Changing a nanobody's interface with a HEPN domain-containing protein

The starting design was a 120-residue nanobody that sat against a helical, lysine-rich face of a HEPN domain-containing protein.

Nanobody: QVQLQESGGGLVQAGGSLRLSCAASGSSLDDLVMDWDRQAPGKQRELVATILTVGSADYADSVKGRFTISRDNAKNTVYLQMNSLKPEDTAVYYCNAFHVYKSVPDAEYWGQGTQVTVSS

Target: MVNNNLREGLRWVDQAEADLKTAKDCLKDGNFYASAFFSQQCAEKALKAFLFFKGFRALITHSVLELLEKSSELEAVFNKFIDCGKELDRHYIGSRYPNFYPSGAPYQYYTREVAEKCINCAELILIESKKLMKG

Co-folded model of the target and the binder:
């Protein structure tokens, strides 16, 4: 039974790692909106991986902040990433949908600095989630 | 497998400077989050500085403004420039790497440590 939780969690880590690689590739190519989006995707999947490892099921939210709040009930260390969750949640919608902005297209509102911040957030959350999925 | 080799430790007077080096092999710095940790006698190991895979750095409050972490990807080496050293900085300094894309338990690597001693 514990092996099933670890196996499920590791599937979500695998995809979170792929999303982080994609975010970094987007950064290098100057696609900052996509970098921010895939950073959010990485963090969401990393936290779901941790929660699946802990035996949770039916994690339907896309909110990194909500996942961090739930994860911090189990491991207080996640509290230090709350501001990361707030940042990344803005990009789940804001990187993709023009109606989030008064004019123009979402990609025009993103900078290298925002993308790097999002990658840093996602990387730290991924690492912490993986460290806490031991055994 | 990632291997880490620290160097640059030694004895220095208070107010002086040292530069620590950590040469990595077995993986590119593009895939490694690199830390410097330190452990003083009788104390717990503490994080000193971190450099993330895109090059962003962060520091413990106790060293902020005095220490700088940096990297040279061509040499696959991370540095800790330590300025304005205090006796309280005396410790064994460890290089640590976390491979972002490897599974635990095979993702974290430690160097052997290098001694820094700051005399008053």
């Amino acid at each position: 039974m514990v092996n099933n939780n670890l196996r499920e969690g590791l599937r979500w880590v695998d995809q979170a790692e792929a999303d982080l690689k994609t975010a970094k590739d987007c950064l290098k190519d100057g696609n900052f909106y996509a970098s921010a989006f895939f950073s959010q995707q990485c963090a969401e999947k990393a936290l779901k991986a941790f929660l699946f490892f802990k035996g949770f099921r039916a994690l339907i939210t896309h909110s990194v902040l909500e996942l961090l709040e739930k994860s911090s009930e189990l491991e207080a260390v996640f509290n230090k990433f709350i501001d990361c969750g707030k940042e990344l949640d803005r990009h789940y919608i804001g990187s993709r949908y023009p109606n989030f902005y008064p004019s123009g297209a979402p990609y025009q509102y993103y900078t290298r600095e925002v993308a790097e911040k999002c990658i840093n957030c996602a990387e730290l959350i991924l690492i912490e989630s993986k460290k806490l999925m031991k055994g | 497998q990632v291997q880490l080799q620290e160097s640059g430790g030694g004895l220095v007077q208070a107010g002086g400077s040292l530069r620590l080096s950590c040469a990595a092999s077995g993986s590119s710095l593009d895939d490694l989050v690199m830390d410097w940790d330190r452990q003083a006698p009788g104390k717990q190991r503490e994080l000193v500085a971190t450099i993330l895979t895109v090059g962003s750095a962060d520091y413990a409050d106790s060293v902020k403004g005095r220490f700088t972490i940096s990297r040279d990807n061509a040499k696959n080496t991370v540095y800790l420039q330590m300025n304005s050293l205090k006796p309280e900085d005396t410790a064994v300094y460890y290089c640590n790497a976390f491979h972002v894309y490897k599974s635990v338990p095979d993702a974290e690597y430690w160097g052997q440590g290098t001694q820094v001693t700051v005399s008053s």

Numbering is sequential along each chain, with no antibody scheme. In CDR1, Val33 rested on target Glu123 and Ile127. In CDR2, Leu52 covered target Asn120 and Leu124, while Thr53 hydrogen-bonded to target Lys24 and Glu123, and Ser56 to target Asn120. CDR3 laid Phe98 across target Ile127, Lys130 and Lys131 and Tyr101 against target Glu17 and Lys21, and its backbone bonded to target Lys130.

All structures and effects on binding here were computed, not measured. Each step was made on the best design so far, called the baseline.

Step 1 modeled F98R, which appeared to impair binding severely. Phe98 had lain on target Ile127 and two lysines, and with arginine the nanobody could not be placed reliably. The bulky guanidinium group may have fitted that patch poorly.

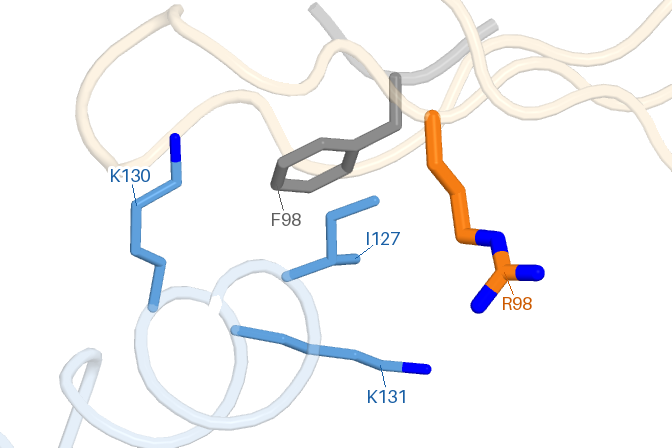
F98R beside target Ile127, Lys130 and Lys131, with the old side chain gray, the new one orange and target residues blue. Only one of the repeated predictions is pictured each time, with dashes for its possible hydrogen bonds; the text follows the consensus of the predictions, so the two can differ.

In step 2, D58S/A107F was expected to strengthen the complex, and both changes entered the baseline. Position 58 made no lasting contact before or after. Ala107 had made none either, but Phe107 lay against target Lys130, Lys131 and Lys134. New backbone hydrogen bonds joined Asp30 to target Lys24 and His99 to target Lys130, and Val100 reached target Leu20. Lysine's long hydrocarbon stem makes a good surface for a ring, so Phe107 was the likelier contributor, although it was not added alone.

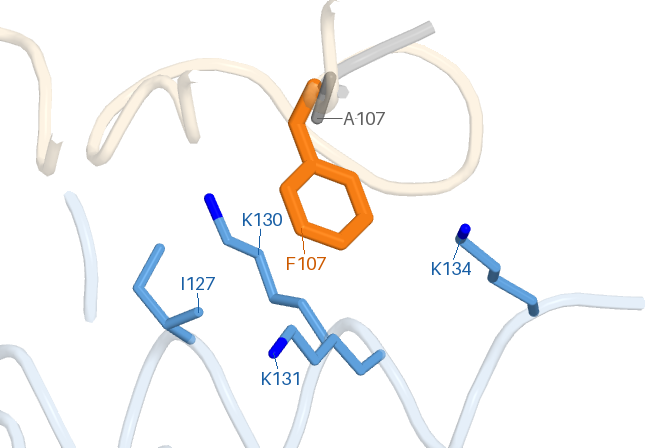
A107F with target Ile127, Lys130, Lys131 and Lys134.

Placed in the baseline at step 3, T53S/Y101E seemed highly unfavorable to predicted binding. Ser53 kept threonine's hydrogen bonds but lost its packing against target Glu123. Tyr101 had covered target Glu17, Leu20 and Lys21, whereas glutamate only grazed the surface, and Val100 lost its backbone bond to target Lys130. Reduced packing at either site could have been responsible.

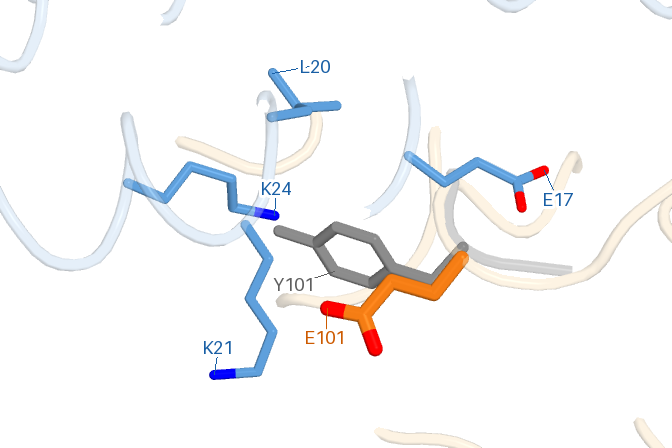
Y101E with target Glu17, Leu20, Lys21 and Lys24.

With L52D/F98L in step 4, the design was predicted to rank far below the baseline. No dependable binding arrangement emerged. Aspartate would have brought a charge to where Leu52 met target Asn120 and Leu124, while Leu98 offered less surface to target Ile127 and Lys131. Either might have hurt.

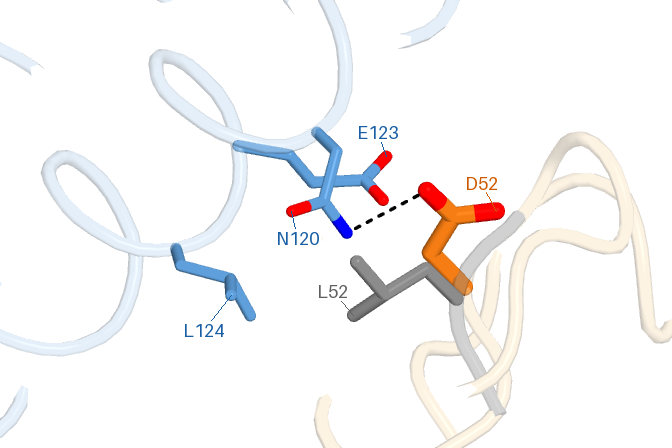
L52D with target Asn120, Glu123 and Leu124.

Step 5 modeled F98K/K102R, which appeared to enhance binding, and both changes were carried forward. Lys98 lay against target Ile127 and Lys131 as phenylalanine had, presumably using its hydrocarbon stem. Arg102 kept the backbone bond to target Lys130. These unchanged contacts did not explain the gain.

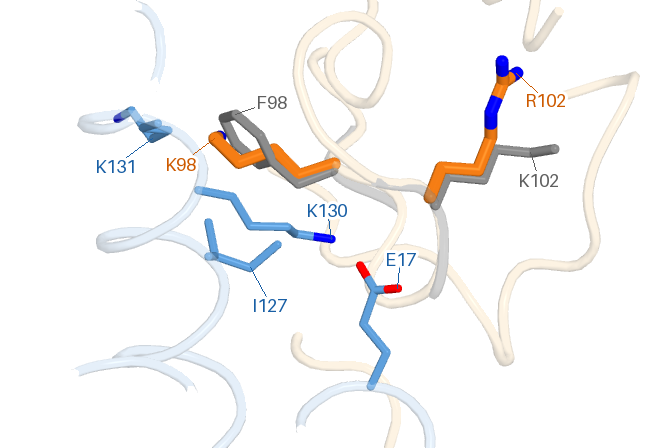
F98K/K102R with target Glu17, Ile127, Lys130 and Lys131.

In step 6, D30E/S103D was expected to weaken the complex. Glu30 only brushed target Lys24 and Lys28, without the backbone bond Asp30 had made. Ser103 had hardly engaged the target, but Asp103 put a negative charge near target Asp14 and Glu17. Repulsion and the lost bond were both plausible costs.

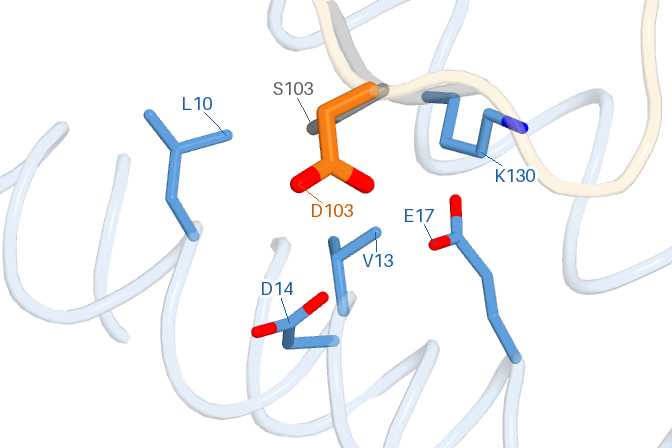
S103D with target Leu10, Val13, Asp14, Glu17 and Lys130.

At step 7, S56R/F107I seemed strongly unfavorable to computed binding. Arg56 leaned on target Asn120 where serine had hydrogen-bonded, and Ile107 lost the ring's hold on target Lys130 and Lys131. The contacts that Asp30, His99 and Val100 had gained in step 2 disappeared too, though a few others formed. Isoleucine was perhaps too short to span the lysines.

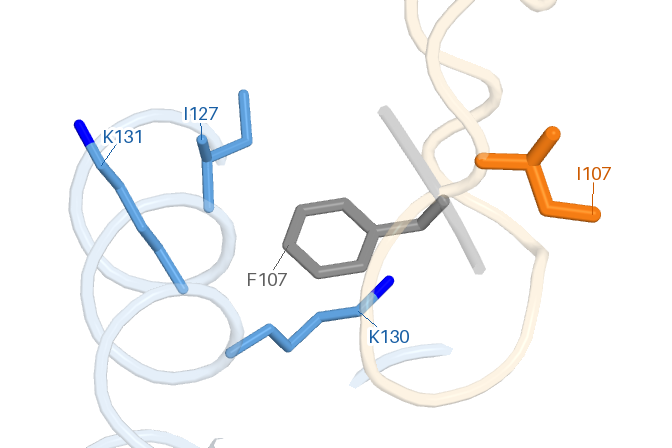
F107I with target Ile127, Lys130 and Lys131.

With V100L in step 8, the design was predicted to rank alongside the baseline, so valine stayed. Leucine met the same target residues, Leu20, Glu123 and Ile127, and kept the backbone bond to target Lys130. Val33 and Ser56 lost contacts elsewhere. The site apparently had room for an extra carbon without rewarding it.

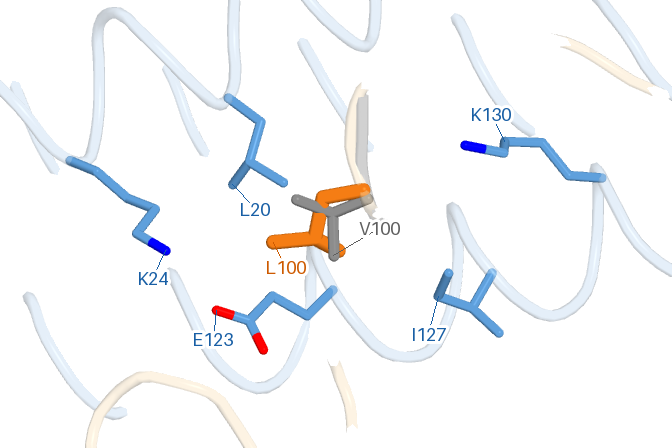
V100L with target Leu20, Lys24, Glu123, Ile127 and Lys130.

Step 9 modeled H99F, which appeared to impair binding greatly. Both residues bonded to target Lys130 through the backbone alone. However, Asp30 lost its bond to target Lys24, Val100 left target Ile127, and Val104 left target Met133. Histidine may therefore have mattered indirectly, by supporting the shape of CDR3.

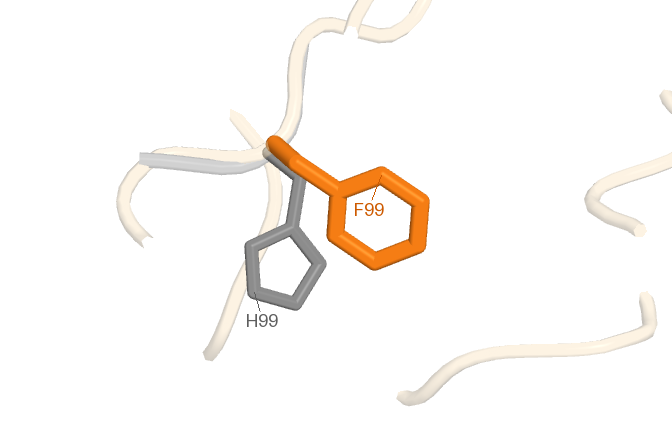
H99F, with no target residue near enough to be drawn.

In step 10, Y101R/R102Y was expected to weaken the complex. Arg101 gave up tyrosine's packing on target Glu17 and Leu20 and set its positive charge beside target Lys21. Tyr102 preserved the backbone bond to target Lys130, although Val100 lost its own. The contacts pointed toward position 101, but the changes were not separated.

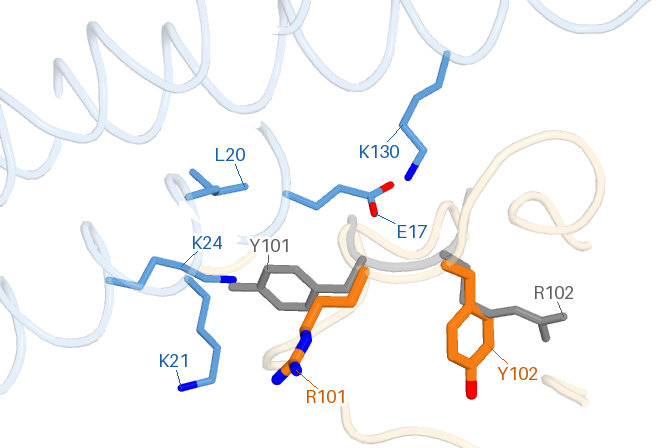
Y101R/R102Y with target Glu17, Leu20, Lys21, Lys24 and Lys130.

Introduced at step 11, Y101P/F107W seemed very unfavorable to modeled binding. The nanobody's placement became uncertain, leaving no new contacts to interpret. Proline removed the ring covering target Leu20 and could have distorted the loop, while tryptophan may have been too bulky beside target Lys130 and Lys131.

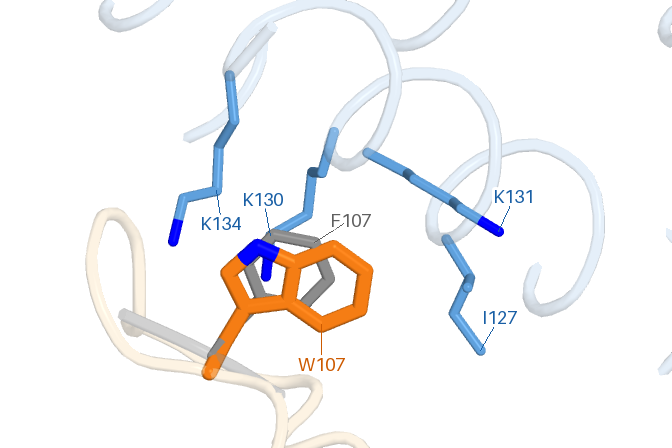
F107W with target Ile127, Lys130, Lys131 and Lys134.

With L52V/R102G in step 12, predicted binding fell far below the baseline. Val52 still met target Asn120 and Leu124, and Gly102 even added a backbone bond to target Glu17. Yet Asp30, Ser56 and His99 all lost hydrogen bonds to the target. A shorter side chain at 52 or a more flexible backbone at 102 might have shifted the loops.

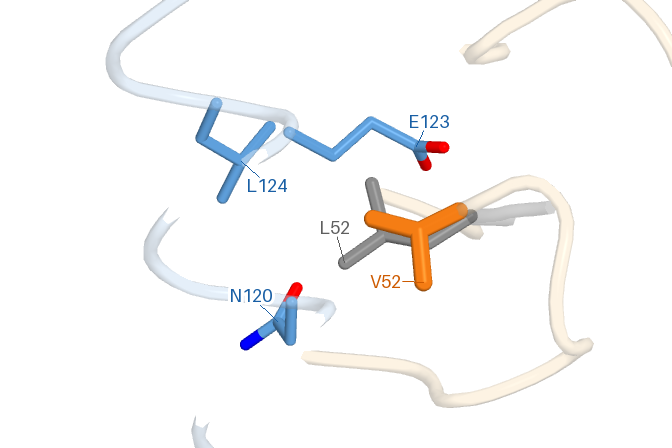
L52V with target Asn120, Glu123 and Leu124.

Step 13 modeled F107Y, which appeared to impair binding. Tyrosine stayed on target Lys130 but traded packing against target Lys131 for a hydrogen bond to its backbone, and Val100 came away from target Ile127. Since only a hydroxyl was added, this suggested that the new bond was worth less than the packing it displaced.

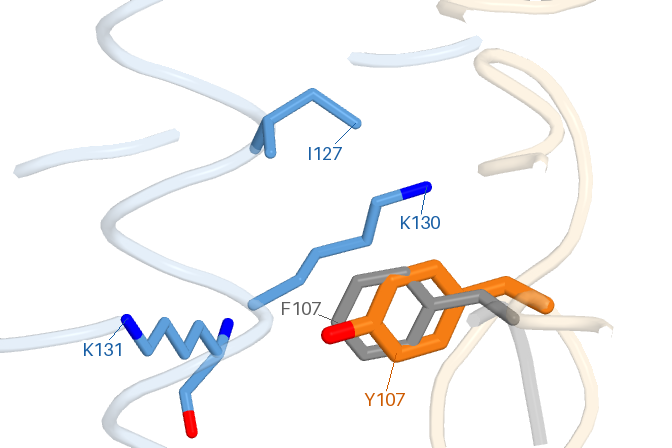
F107Y with target Ile127, Lys130 and Lys131.

In step 14, V104R/F107T was expected to weaken the complex sharply. No trustworthy docked structure resulted. Val104 had nestled among target Leu10, Lys130, Met133 and Lys134, probably a poor home for a long cation, and threonine removed the ring that had covered target Lys130 and Lys131.

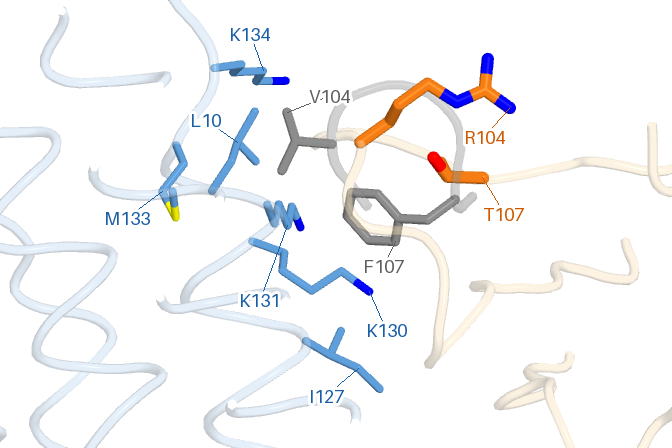
V104R/F107T with target Leu10, Ile127, Lys130, Lys131, Met133 and Lys134.

At step 15, V54L seemed favorable to predicted binding and joined the baseline. Val54 had only skimmed the target, whereas leucine settled against target Leu27, Glu116 and Ile119. Its longer reach onto this partly hydrophobic patch apparently outweighed the loss of the Ser56 bond to target Asn120.

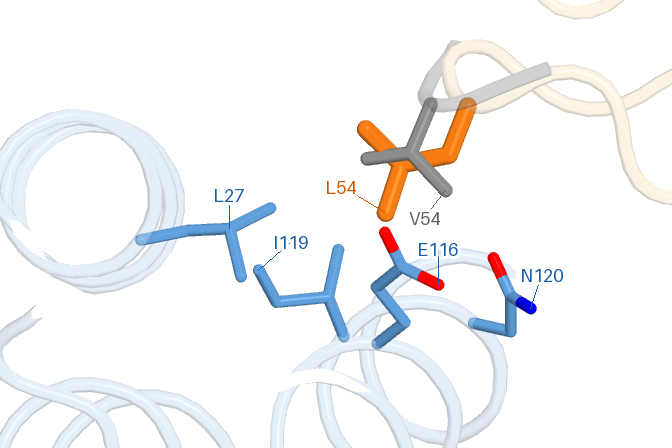
V54L with target Leu27, Glu116, Ile119 and Asn120.

With K98F/F107A in step 16, restoring two starting residues, the design was predicted to rank below the baseline. Phe98 covered target Ile127, Lys130 and Lys131, a little more than lysine had, but Ala107 no longer held the target's lysines. The step 2 contacts of Asp30, His99 and Val100 vanished again, consistent with Phe107 helping to seat the wider interface.

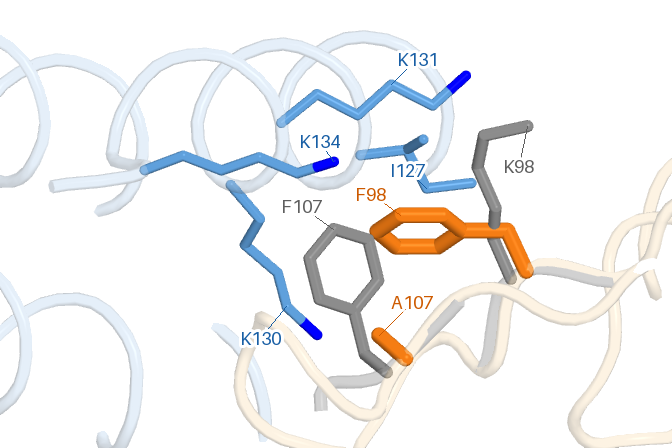
K98F/F107A with target Ile127, Lys130, Lys131 and Lys134.

Step 17 modeled L52H/K98Q, which appeared to impair binding. Both positions kept their packing partners, His52 added a hydrogen bond to target Glu123, and Ser56 regained its bond to target Asn120. Only Val100's packing on target Glu123 was lost, so the contacts explained little. Partly burying a more polar side chain at 52 may have carried a cost.

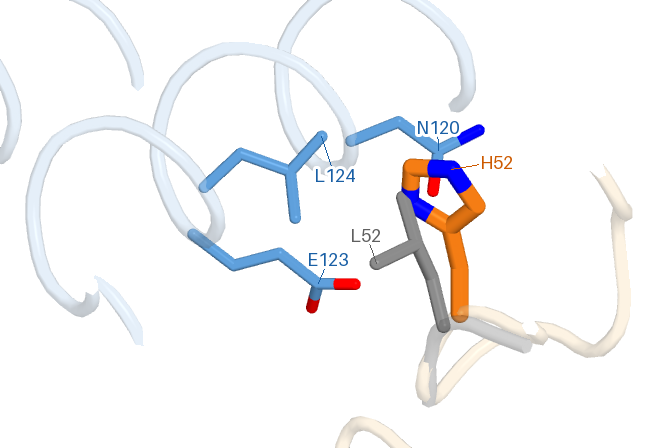
L52H with target Asn120, Glu123 and Leu124.

The best design overall came from step 15 and carried V54L/D58S/F98K/K102R/A107F. It was predicted to bind far better than the start, with a confidently modeled interface that included a salt bridge from Glu108 to target Lys134.

Final nanobody: QVQLQESGGGLVQAGGSLRLSCAASGSSLDDLVMDWDRQAPGKQRELVATILTLGSASYADSVKGRFTISRDNAKNTVYLQMNSLKPEDTAVYYCNAKHVYRSVPDFEYWGQGTQVTVSS

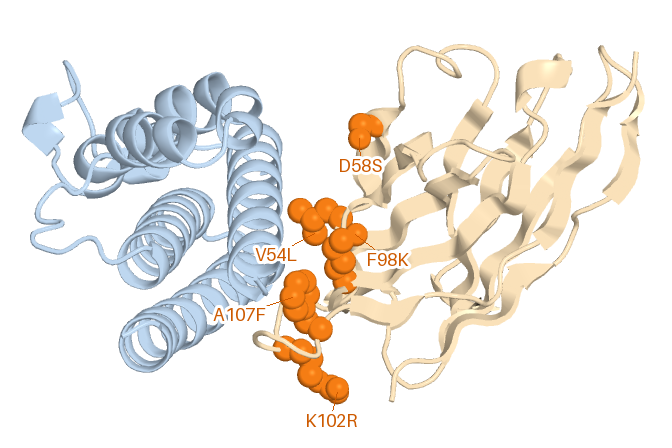
The whole final complex, with the target pale blue, the binder pale orange and side chains that differ from the start as orange spheres.

Against this target, the predictions favored nonpolar packing, even over charged residues. Position 107 did best with phenylalanine across target Lys130, Lys131 and Lys134, and position 54 with leucine reaching target Leu27 and Ile119. Position 100 accepted valine or leucine. From paired changes only, the predictions also favored keeping hydrophobic Leu52 and Val104, aromatic Tyr101 and hydrogen-bonding Thr53, and combining Lys98 with Arg102. The backbone of binder positions 99, 100 and 102 held target Lys130, and histidine was preferred to phenylalanine at 99.

The predictions argued against arginine at 98, smaller or more polar replacements for Phe107, and like charges beside target Asp14, Glu17 or Lys21. Designs that gained a hydrogen bond while losing packing repeatedly ranked lower.